Researcher: A tyrosine sits in a helix near the end of our target, a transcriptional regulator from Pseudomonadota. The target's sequence is: MKIAELEKSAEEAASLLTAMANIKRLMILCNLLEQDLTVGVLAERVQLAQSPLSQHLSKLRALGLVKARRDGQLVHYSLASDAVRQVIATLYGIYCEPQD

The binder is a nanobody, numbered sequentially along its chain, and it starts as: EVQLAESGGGLVEPGGSLRLSCAASGRVFTIIRMGWGRQAPGKQRELVATIGLNGKTNYVDSVKGRFTISRDNAKNTVYLQMNSLKPEDTAVYYCNAKSVGSGSGFTDSWGQGTQVTVSS

This is the structural model for those sequences.
Amino acid sequence: MKIAELEKSAEEAASLLTAMANIKRLMILCNLLEQDLTVGVLAERVQLAQSPLSQHLSKLRALGLVKARRDGQLVHYSLASDAVRQVIATLYGIYCEPQD
Amino acid sequence: EVQLAESGGGLVEPGGSLRLSCAASGRVFTIIRMGWGRQAPGKQRELVATIGLNGKTNYVDSVKGRFTISRDNAKNTVYLQMNSLKPEDTAVYYCNAKSVGSGSGFTDSWGQGTQVTVSS
């Protein structure tokens, strides 16, 4: 791989990792691995008021880690891509899966 | 989905040993846990041993100290070493995998099973 191509790939990966480098955003992403969730349910699960949660979701959405879907009057969030799902599944399997 | 292929069952005398193996294949992003369950006649299937992506293991009390689960991540293969077998261990043993693929949620997959019989 040429150095210019490696640098472009590293910039994309670093952007994704930077968006994930926050405890609450990781908790949001891990919950979305398990199921698509509304803002209200996410707020309860990650113990945030809805305004701070919306700021995190906006950052995640802008960086391509989550997507939103309207279902009636509710907005559901999900992981944005299979690539994001693969990364989060690996982290979940390492840190979150129950053990002895 | 994950496809699971078990082998290694058979007939053994009390106190004997068997080693089960299970190869996983198929379209998933990550297999986050593998394990073994068993179902004795007239009973519900129970998970008896699991191993996580980080290599940590869990066992039910009835097999702890006698059974050892291990995993070869390069081959997506899990093994169950069963020592000091008792008639109470007689069951169909099923390979199990918890995995993540496309879409939300986890998939819990089971193999076809391999018979283990412990009898004089």

How is each change judged?

Modeller: Structures and outcomes alike are computed, with nothing measured in a lab. Each variant is compared with the reference, the best design so far.

Researcher: What does Lys56His do in the binder's CDR2?

Modeller: The starting design has no reliable pose, so Lys56 has no contacts to name. The change is expected to make little difference, and the reference stays. His56 rests on target Gln99 and hydrogen-bonds to it, apparently without net benefit.

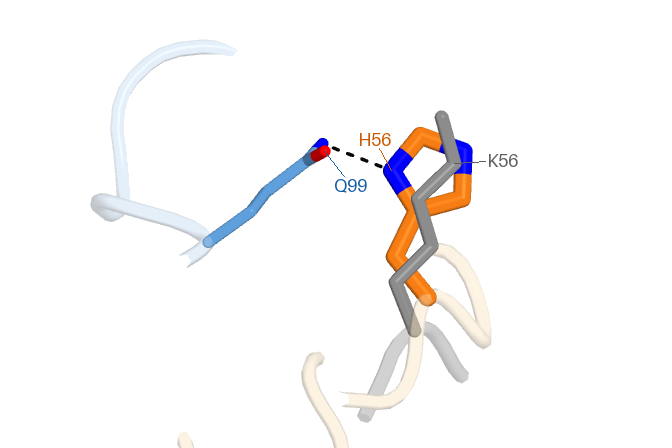
Lys56His near target Gln99, with the old side chain gray, the new one orange and target residues blue. Here and below, any dashes link polar atoms that lie close in one sampled model; only those that persist from model to model count as bonds in the text.

Researcher: And Ser104Asn, in CDR3?

Modeller: Ser104 likewise has no defined partner. No real shift is expected, and the change is dropped. With this slightly larger polar side chain, the pose remains unsettled.

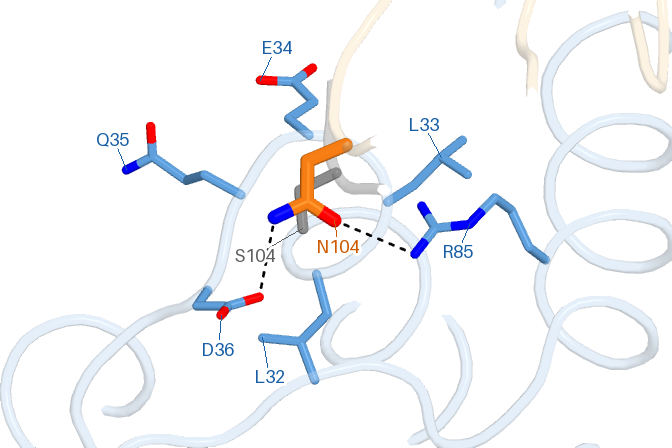
Ser104Asn with target Leu32 through Asp36 and Arg85.

Researcher: What about Thr30Val in CDR1?

Modeller: Thr30's contacts are also undefined. This change is expected to help, and it makes the new reference. The binder now settles, with Val30 against target Ala89. Replacing a hydroxyl with a methyl probably suits that nonpolar spot on the helix.

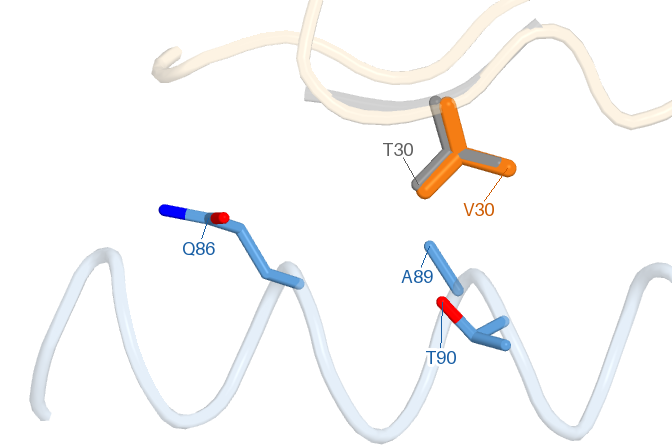
Thr30Val with target Gln86, Ala89 and Thr90.

Researcher: How does Ser102Met fare in CDR3?

Modeller: Ser102 just brushes target Asp82 and Arg85. Methionine is expected to hurt, so serine stays. Met102 finds no lasting contact, perhaps because a long, greasy side chain has little to offer two charged residues.

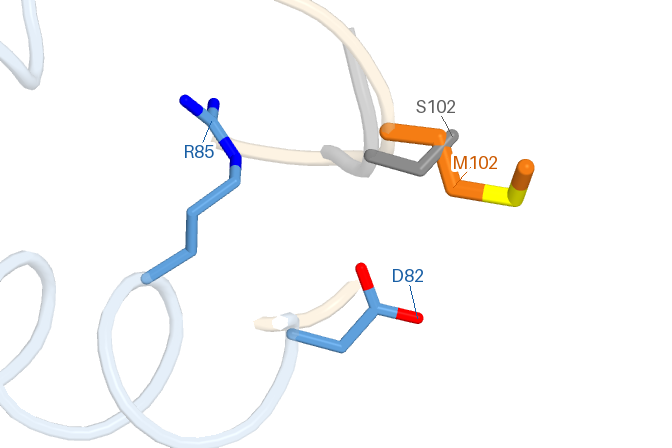
Ser102Met with target Asp82 and Arg85.

Researcher: And Phe29Glu in CDR1?

Modeller: Phe29 lies against target Asp82, Arg85 and Gln86. The swap is expected to hurt and is discarded. The pose becomes uncertain. Glutamate could in principle pair with Arg85, but it gives up nonpolar packing and may repel Asp82.

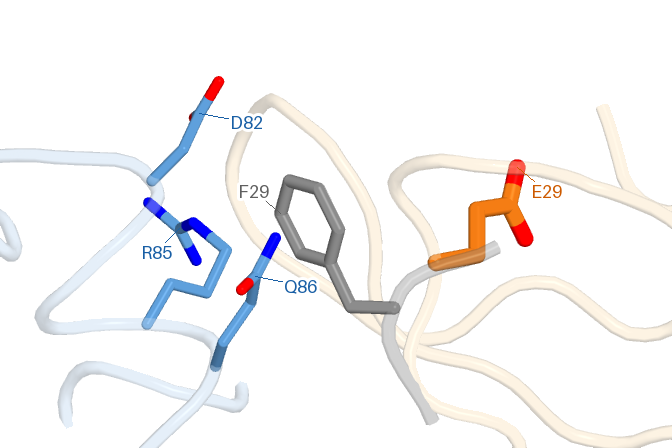
Phe29Glu with target Asp82, Arg85 and Gln86.

Researcher: What happens with Asn58Tyr and Ser104Gln together?

Modeller: Asn58, in CDR2, sits on target Pro98, while Ser104 hydrogen-bonds to target Asp36. The pair is expected to be about neutral and is not kept. Tyr58 meets target Asp100, Gln104 meets target Gln35, and binder Lys56 shifts from target Pro98 to Gln99. These look like even trades.

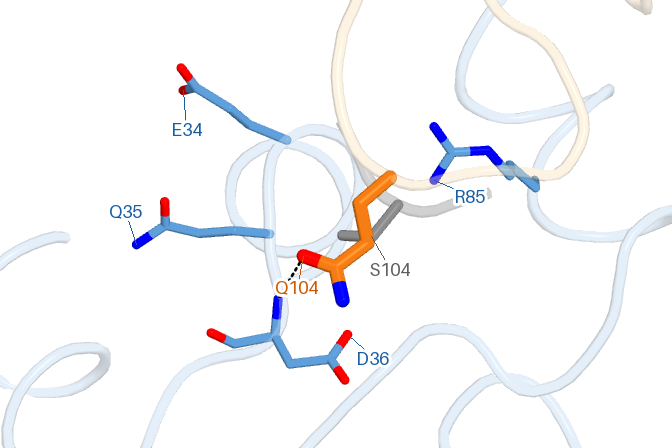
Ser104Gln with target Glu34, Gln35, Asp36 and Arg85.

Researcher: And Ser102Pro with Ser104Gly?

Modeller: Ser102 grazes target Asp82 and Arg85, and Ser104 bonds to target Asp36. This variant is expected to hurt badly, so both serines remain. No dependable pose survives. Two hydroxyls disappear while proline stiffens the loop and glycine loosens it, and either change could be responsible.

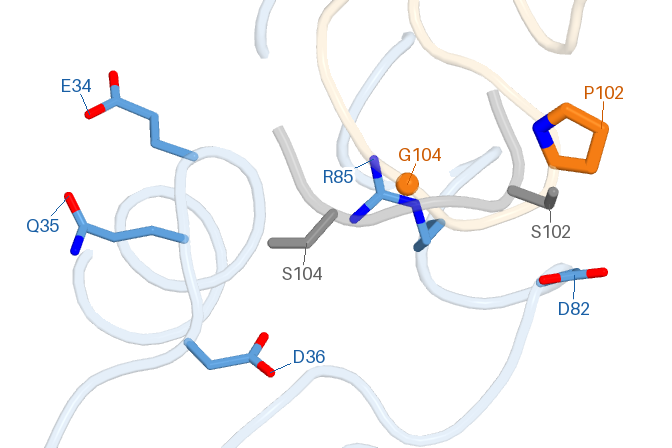
Ser102Pro and Ser104Gly laid onto the earlier design's pose, with target Asp36, Asp82 and Arg85.

Researcher: What does Val30Ala do?

Modeller: Val30 rests on target Ala89. The result is expected to be much the same, and valine stays. Ala30 hardly reaches Ala89, while binder Lys56 gains a salt bridge to target Asp100. Being nonpolar may matter more than size at position 30, though the new bridge could mask a loss.

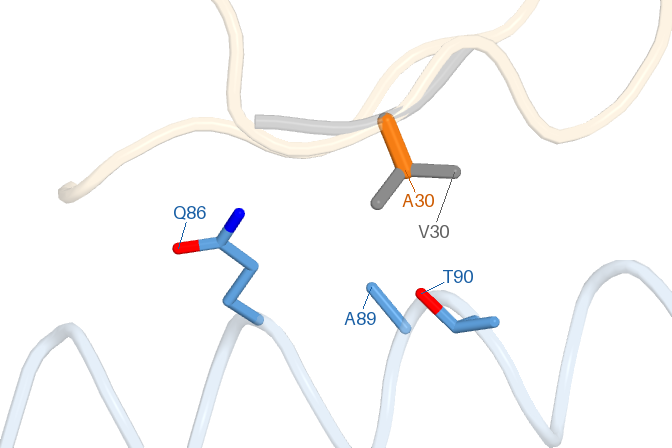
Val30Ala with target Gln86, Ala89 and Thr90.

Researcher: How about Phe29Leu with Lys56Arg?

Modeller: Phe29 covers target Asp82, Arg85 and Gln86, and Lys56 leans on target Pro98. Together the changes are expected to help, and both enter the reference. Leu29 keeps Asp82 and Arg85, and Arg56 keeps Pro98. Binder Val30 now reaches target Gln86, Ser102 hydrogen-bonds to target Asp82, and Ser104 touches target Gln35, although binder Gly105 loses a backbone bond to target Arg85. The smaller leucine may let the loops settle closer, but neither change can be credited alone.

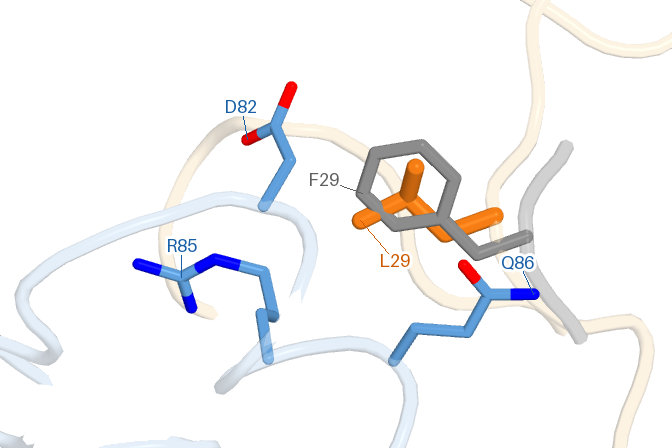
Phe29Leu with target Asp82, Arg85 and Gln86.

Researcher: And Ser104Arg with Phe106Ile, both in CDR3?

Modeller: Ser104 touches target Gln35 and bonds to Asp36. Phe106 nestles against target Leu33, Glu34 and Tyr92, the tyrosine you mention. The pair is expected to hurt and is set aside. Arg104 forms a salt bridge with Asp36 but comes close to the like charge of target Arg69, and Ile106 loses Glu34. Binder Gly105 regains its bond to target Arg85, yet binder Leu29, Asn54 and Arg56 each lose a contact. Repulsion and poorer packing may outweigh the bridge.

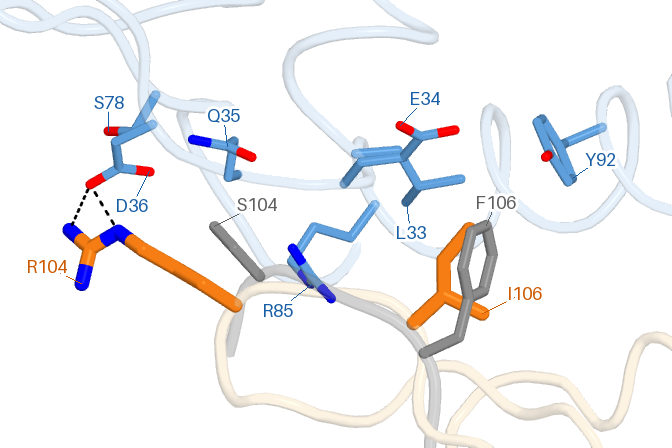
Ser104Arg and Phe106Ile with target Leu33, Glu34, Asp36 and Tyr92.

Researcher: What about Ile32His with Phe106Trp?

Modeller: Ile32, in CDR1, lies on target Tyr92 and Gly93, and Phe106 on target Leu33, Glu34 and Tyr92. These changes are expected to hurt severely, and neither is kept. The binder no longer has a clear placement. A more polar residue and a larger ring both arrive beside Tyr92, and either might disrupt the packing.

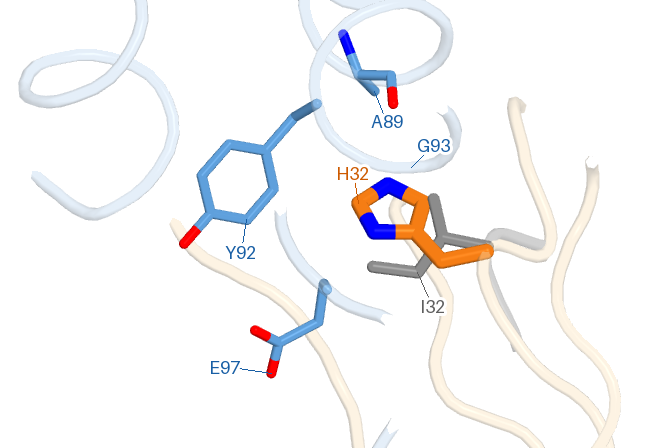
Ile32His with target Ala89, Tyr92, Gly93 and Glu97.

Researcher: And Phe106Tyr by itself?

Modeller: Phe106 has those same three partners. Adding just a hydroxyl is expected to hurt greatly, so phenylalanine stays. Tyr106 touches all three, while binder Arg33 replaces binder Lys98 against target Glu97. The contacts don't explain so large a loss, though burying a hydroxyl could be costly.

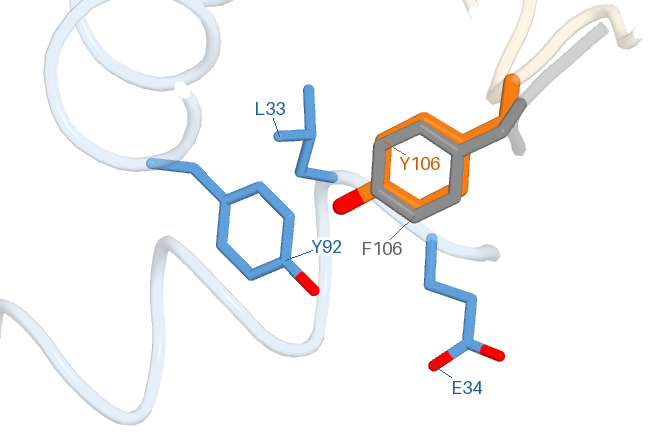
Phe106Tyr with target Leu33, Glu34 and Tyr92.

Researcher: What does Gly105Pro do in CDR3?

Modeller: Gly105 makes backbone-to-backbone hydrogen bonds with target Leu33 and Glu34. Proline is expected to hurt and is not adopted. Pro105 merely rests on Glu34. Binder Gly103 and Ser104 gain backbone bonds to target Asp82 and Arg85 respectively, but binder Asn54 and Ser104 lose packing. Proline lacks a backbone NH and restricts the loop, which probably breaks the original pairing.

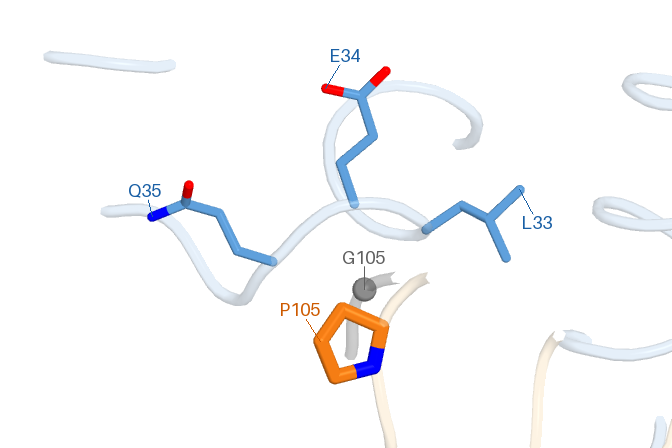
Gly105Pro with target Leu33, Glu34 and Gln35.

Researcher: And Gly52Arg with Ser102Lys?

Modeller: Gly52, in CDR2, skims target Pro98. Ser102 bonds to target Asp82 and, through its backbone, to Arg85. The variant is expected to hurt heavily and goes no further. Its pose is unresolved. Two long, positive side chains may be hard to fit, and lysine could repel Arg85, but their effects can't be separated.

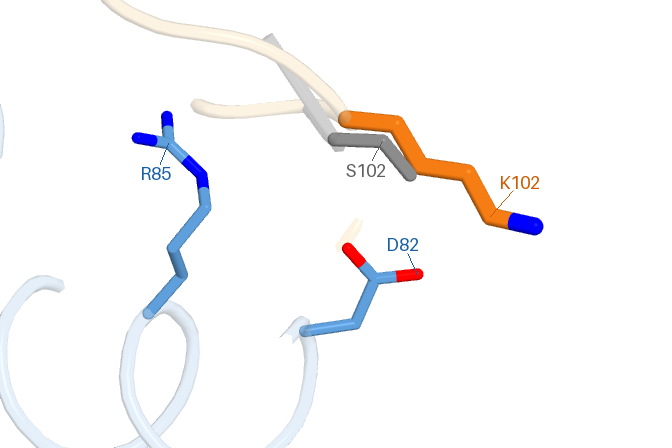
Ser102Lys with target Asp82 and Arg85.

Researcher: How do Gly103Tyr and Ser104Trp fare?

Modeller: Gly103 scarcely touches target Arg85, and Ser104 contacts target Gln35 and Asp36. The pair is expected to hurt a great deal, leaving the reference unchanged. Yet Tyr103 makes a backbone bond to Arg85, and Trp104 spreads over target Glu34, Gln35 and Asp36, still bonding to Asp36. Those contacts don't account for the loss, but two large rings may strain the loop.

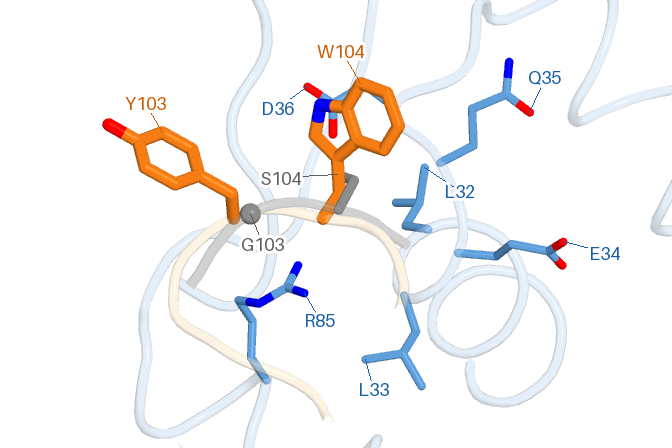
Gly103Tyr and Ser104Trp with target Glu34, Gln35, Asp36 and Arg85.

Researcher: And Val100Leu with Ser104Ile?

Modeller: Val100, in CDR3, fits against target Leu33, Arg85 and Ala89, while Ser104 contacts target Gln35 and Asp36. Both changes are dropped, as together they are expected to hurt. Leu100 loses Ala89, and Ile104 keeps Gln35 but not the Asp36 bond. Binder Leu29 and Phe106 gain contacts, but Arg56 slips off its partner and Ser102 and Gly105 each lose a hydrogen bond. The added bulk may displace CDR3.

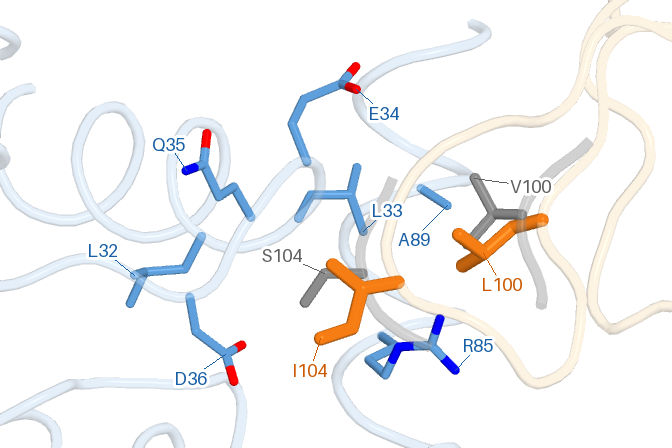
Val100Leu and Ser104Ile with target Leu33, Gln35, Asp36, Arg85 and Ala89.

Researcher: What about Val100Trp?

Modeller: Val100 again starts among target Leu33, Arg85 and Ala89. Tryptophan is expected to hurt drastically, so valine remains. No convincing pose emerges, suggesting that the space is too small for the ring.

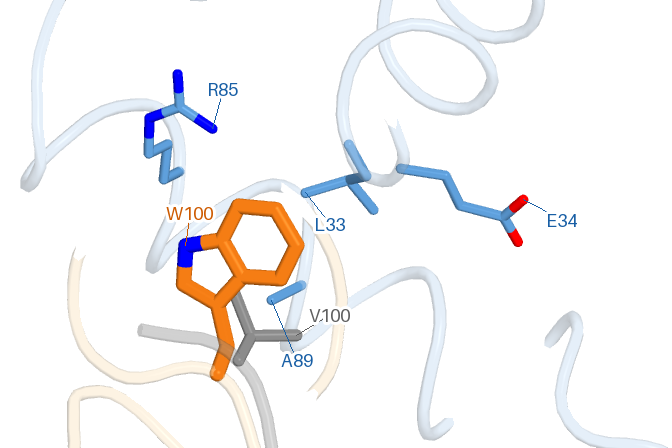
Val100Trp with target Leu33, Glu34, Arg85 and Ala89.

Researcher: And Asn54Gly in CDR2?

Modeller: Asn54 lies against target Ile94 and hydrogen-bonds to its backbone. The change is expected to help greatly and joins the reference. Gly54 only grazes target Gly93 and Ile94, but binder Leu53 now packs on Ile94 and pairs backbones with Gly93, and binder Arg33 reaches target Glu97. Removing the side chain probably lets CDR2 lie closer to the helix.

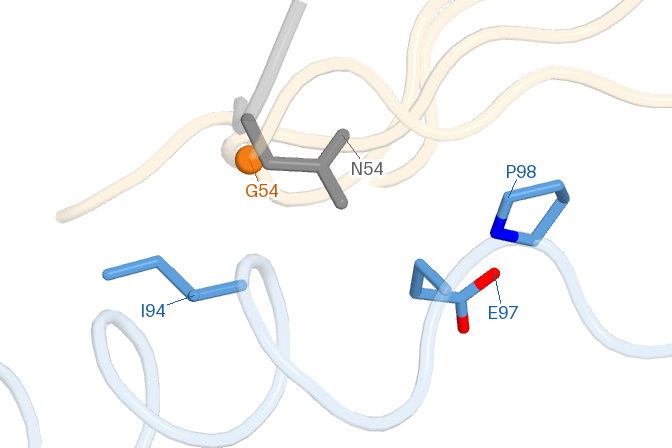
Asn54Gly with target Ile94, Glu97 and Pro98.

Researcher: Which design is best overall?

Modeller: The one carrying Phe29Leu, Thr30Val, Asn54Gly and Lys56Arg. It has a confident modelled interface and is predicted to do far better than the start. Its sequence is: EVQLAESGGGLVEPGGSLRLSCAASGRVLVIIRMGWGRQAPGKQRELVATIGLGGRTNYVDSVKGRFTISRDNAKNTVYLQMNSLKPEDTAVYYCNAKSVGSGSGFTDSWGQGTQVTVSS

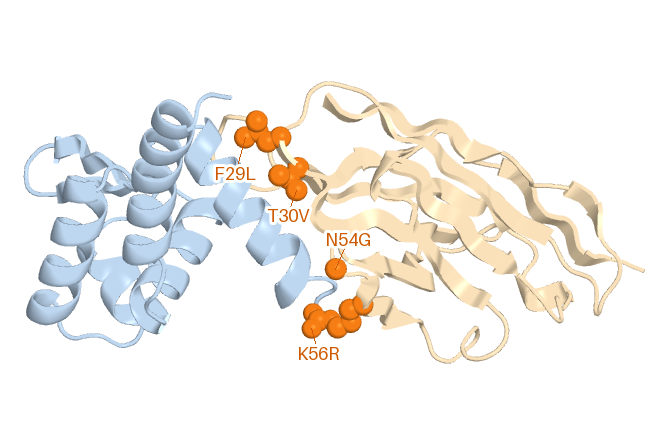
The final complex, with the target pale blue, the binder pale orange and side chains that differ from the start as orange spheres.

Researcher: So what does this target want from a binder?

Modeller: The predictions favor nonpolar side chains along the target helix from Asp82 to Ile94. Binder Leu29, Val30, Ile32 and Leu53 line it, with glycine at 54 apparently making room. A compact Val100 and the plain ring of Phe106 bridge that helix and target Leu33.

Small residues are favored for the CDR3 hydrogen bonds: Ser102 to target Asp82 and Arg85, Ser104 to target Asp36, and Gly105 to the backbone of target Leu33 and Glu34. At the target's tail, long basic side chains fit, with binder Lys98 pairing with target Glu97, binder Arg33 resting on target Glu97 and Pro98, and binder Arg56 bonding to the backbone.

The predictions argue against a negative charge at binder position 29, a large ring at 100, long side chains at 102, proline at 105 and a hydroxyl on the ring at 106. Bulky aromatics at 103 and 104 are also disfavored, though that evidence comes only from paired changes.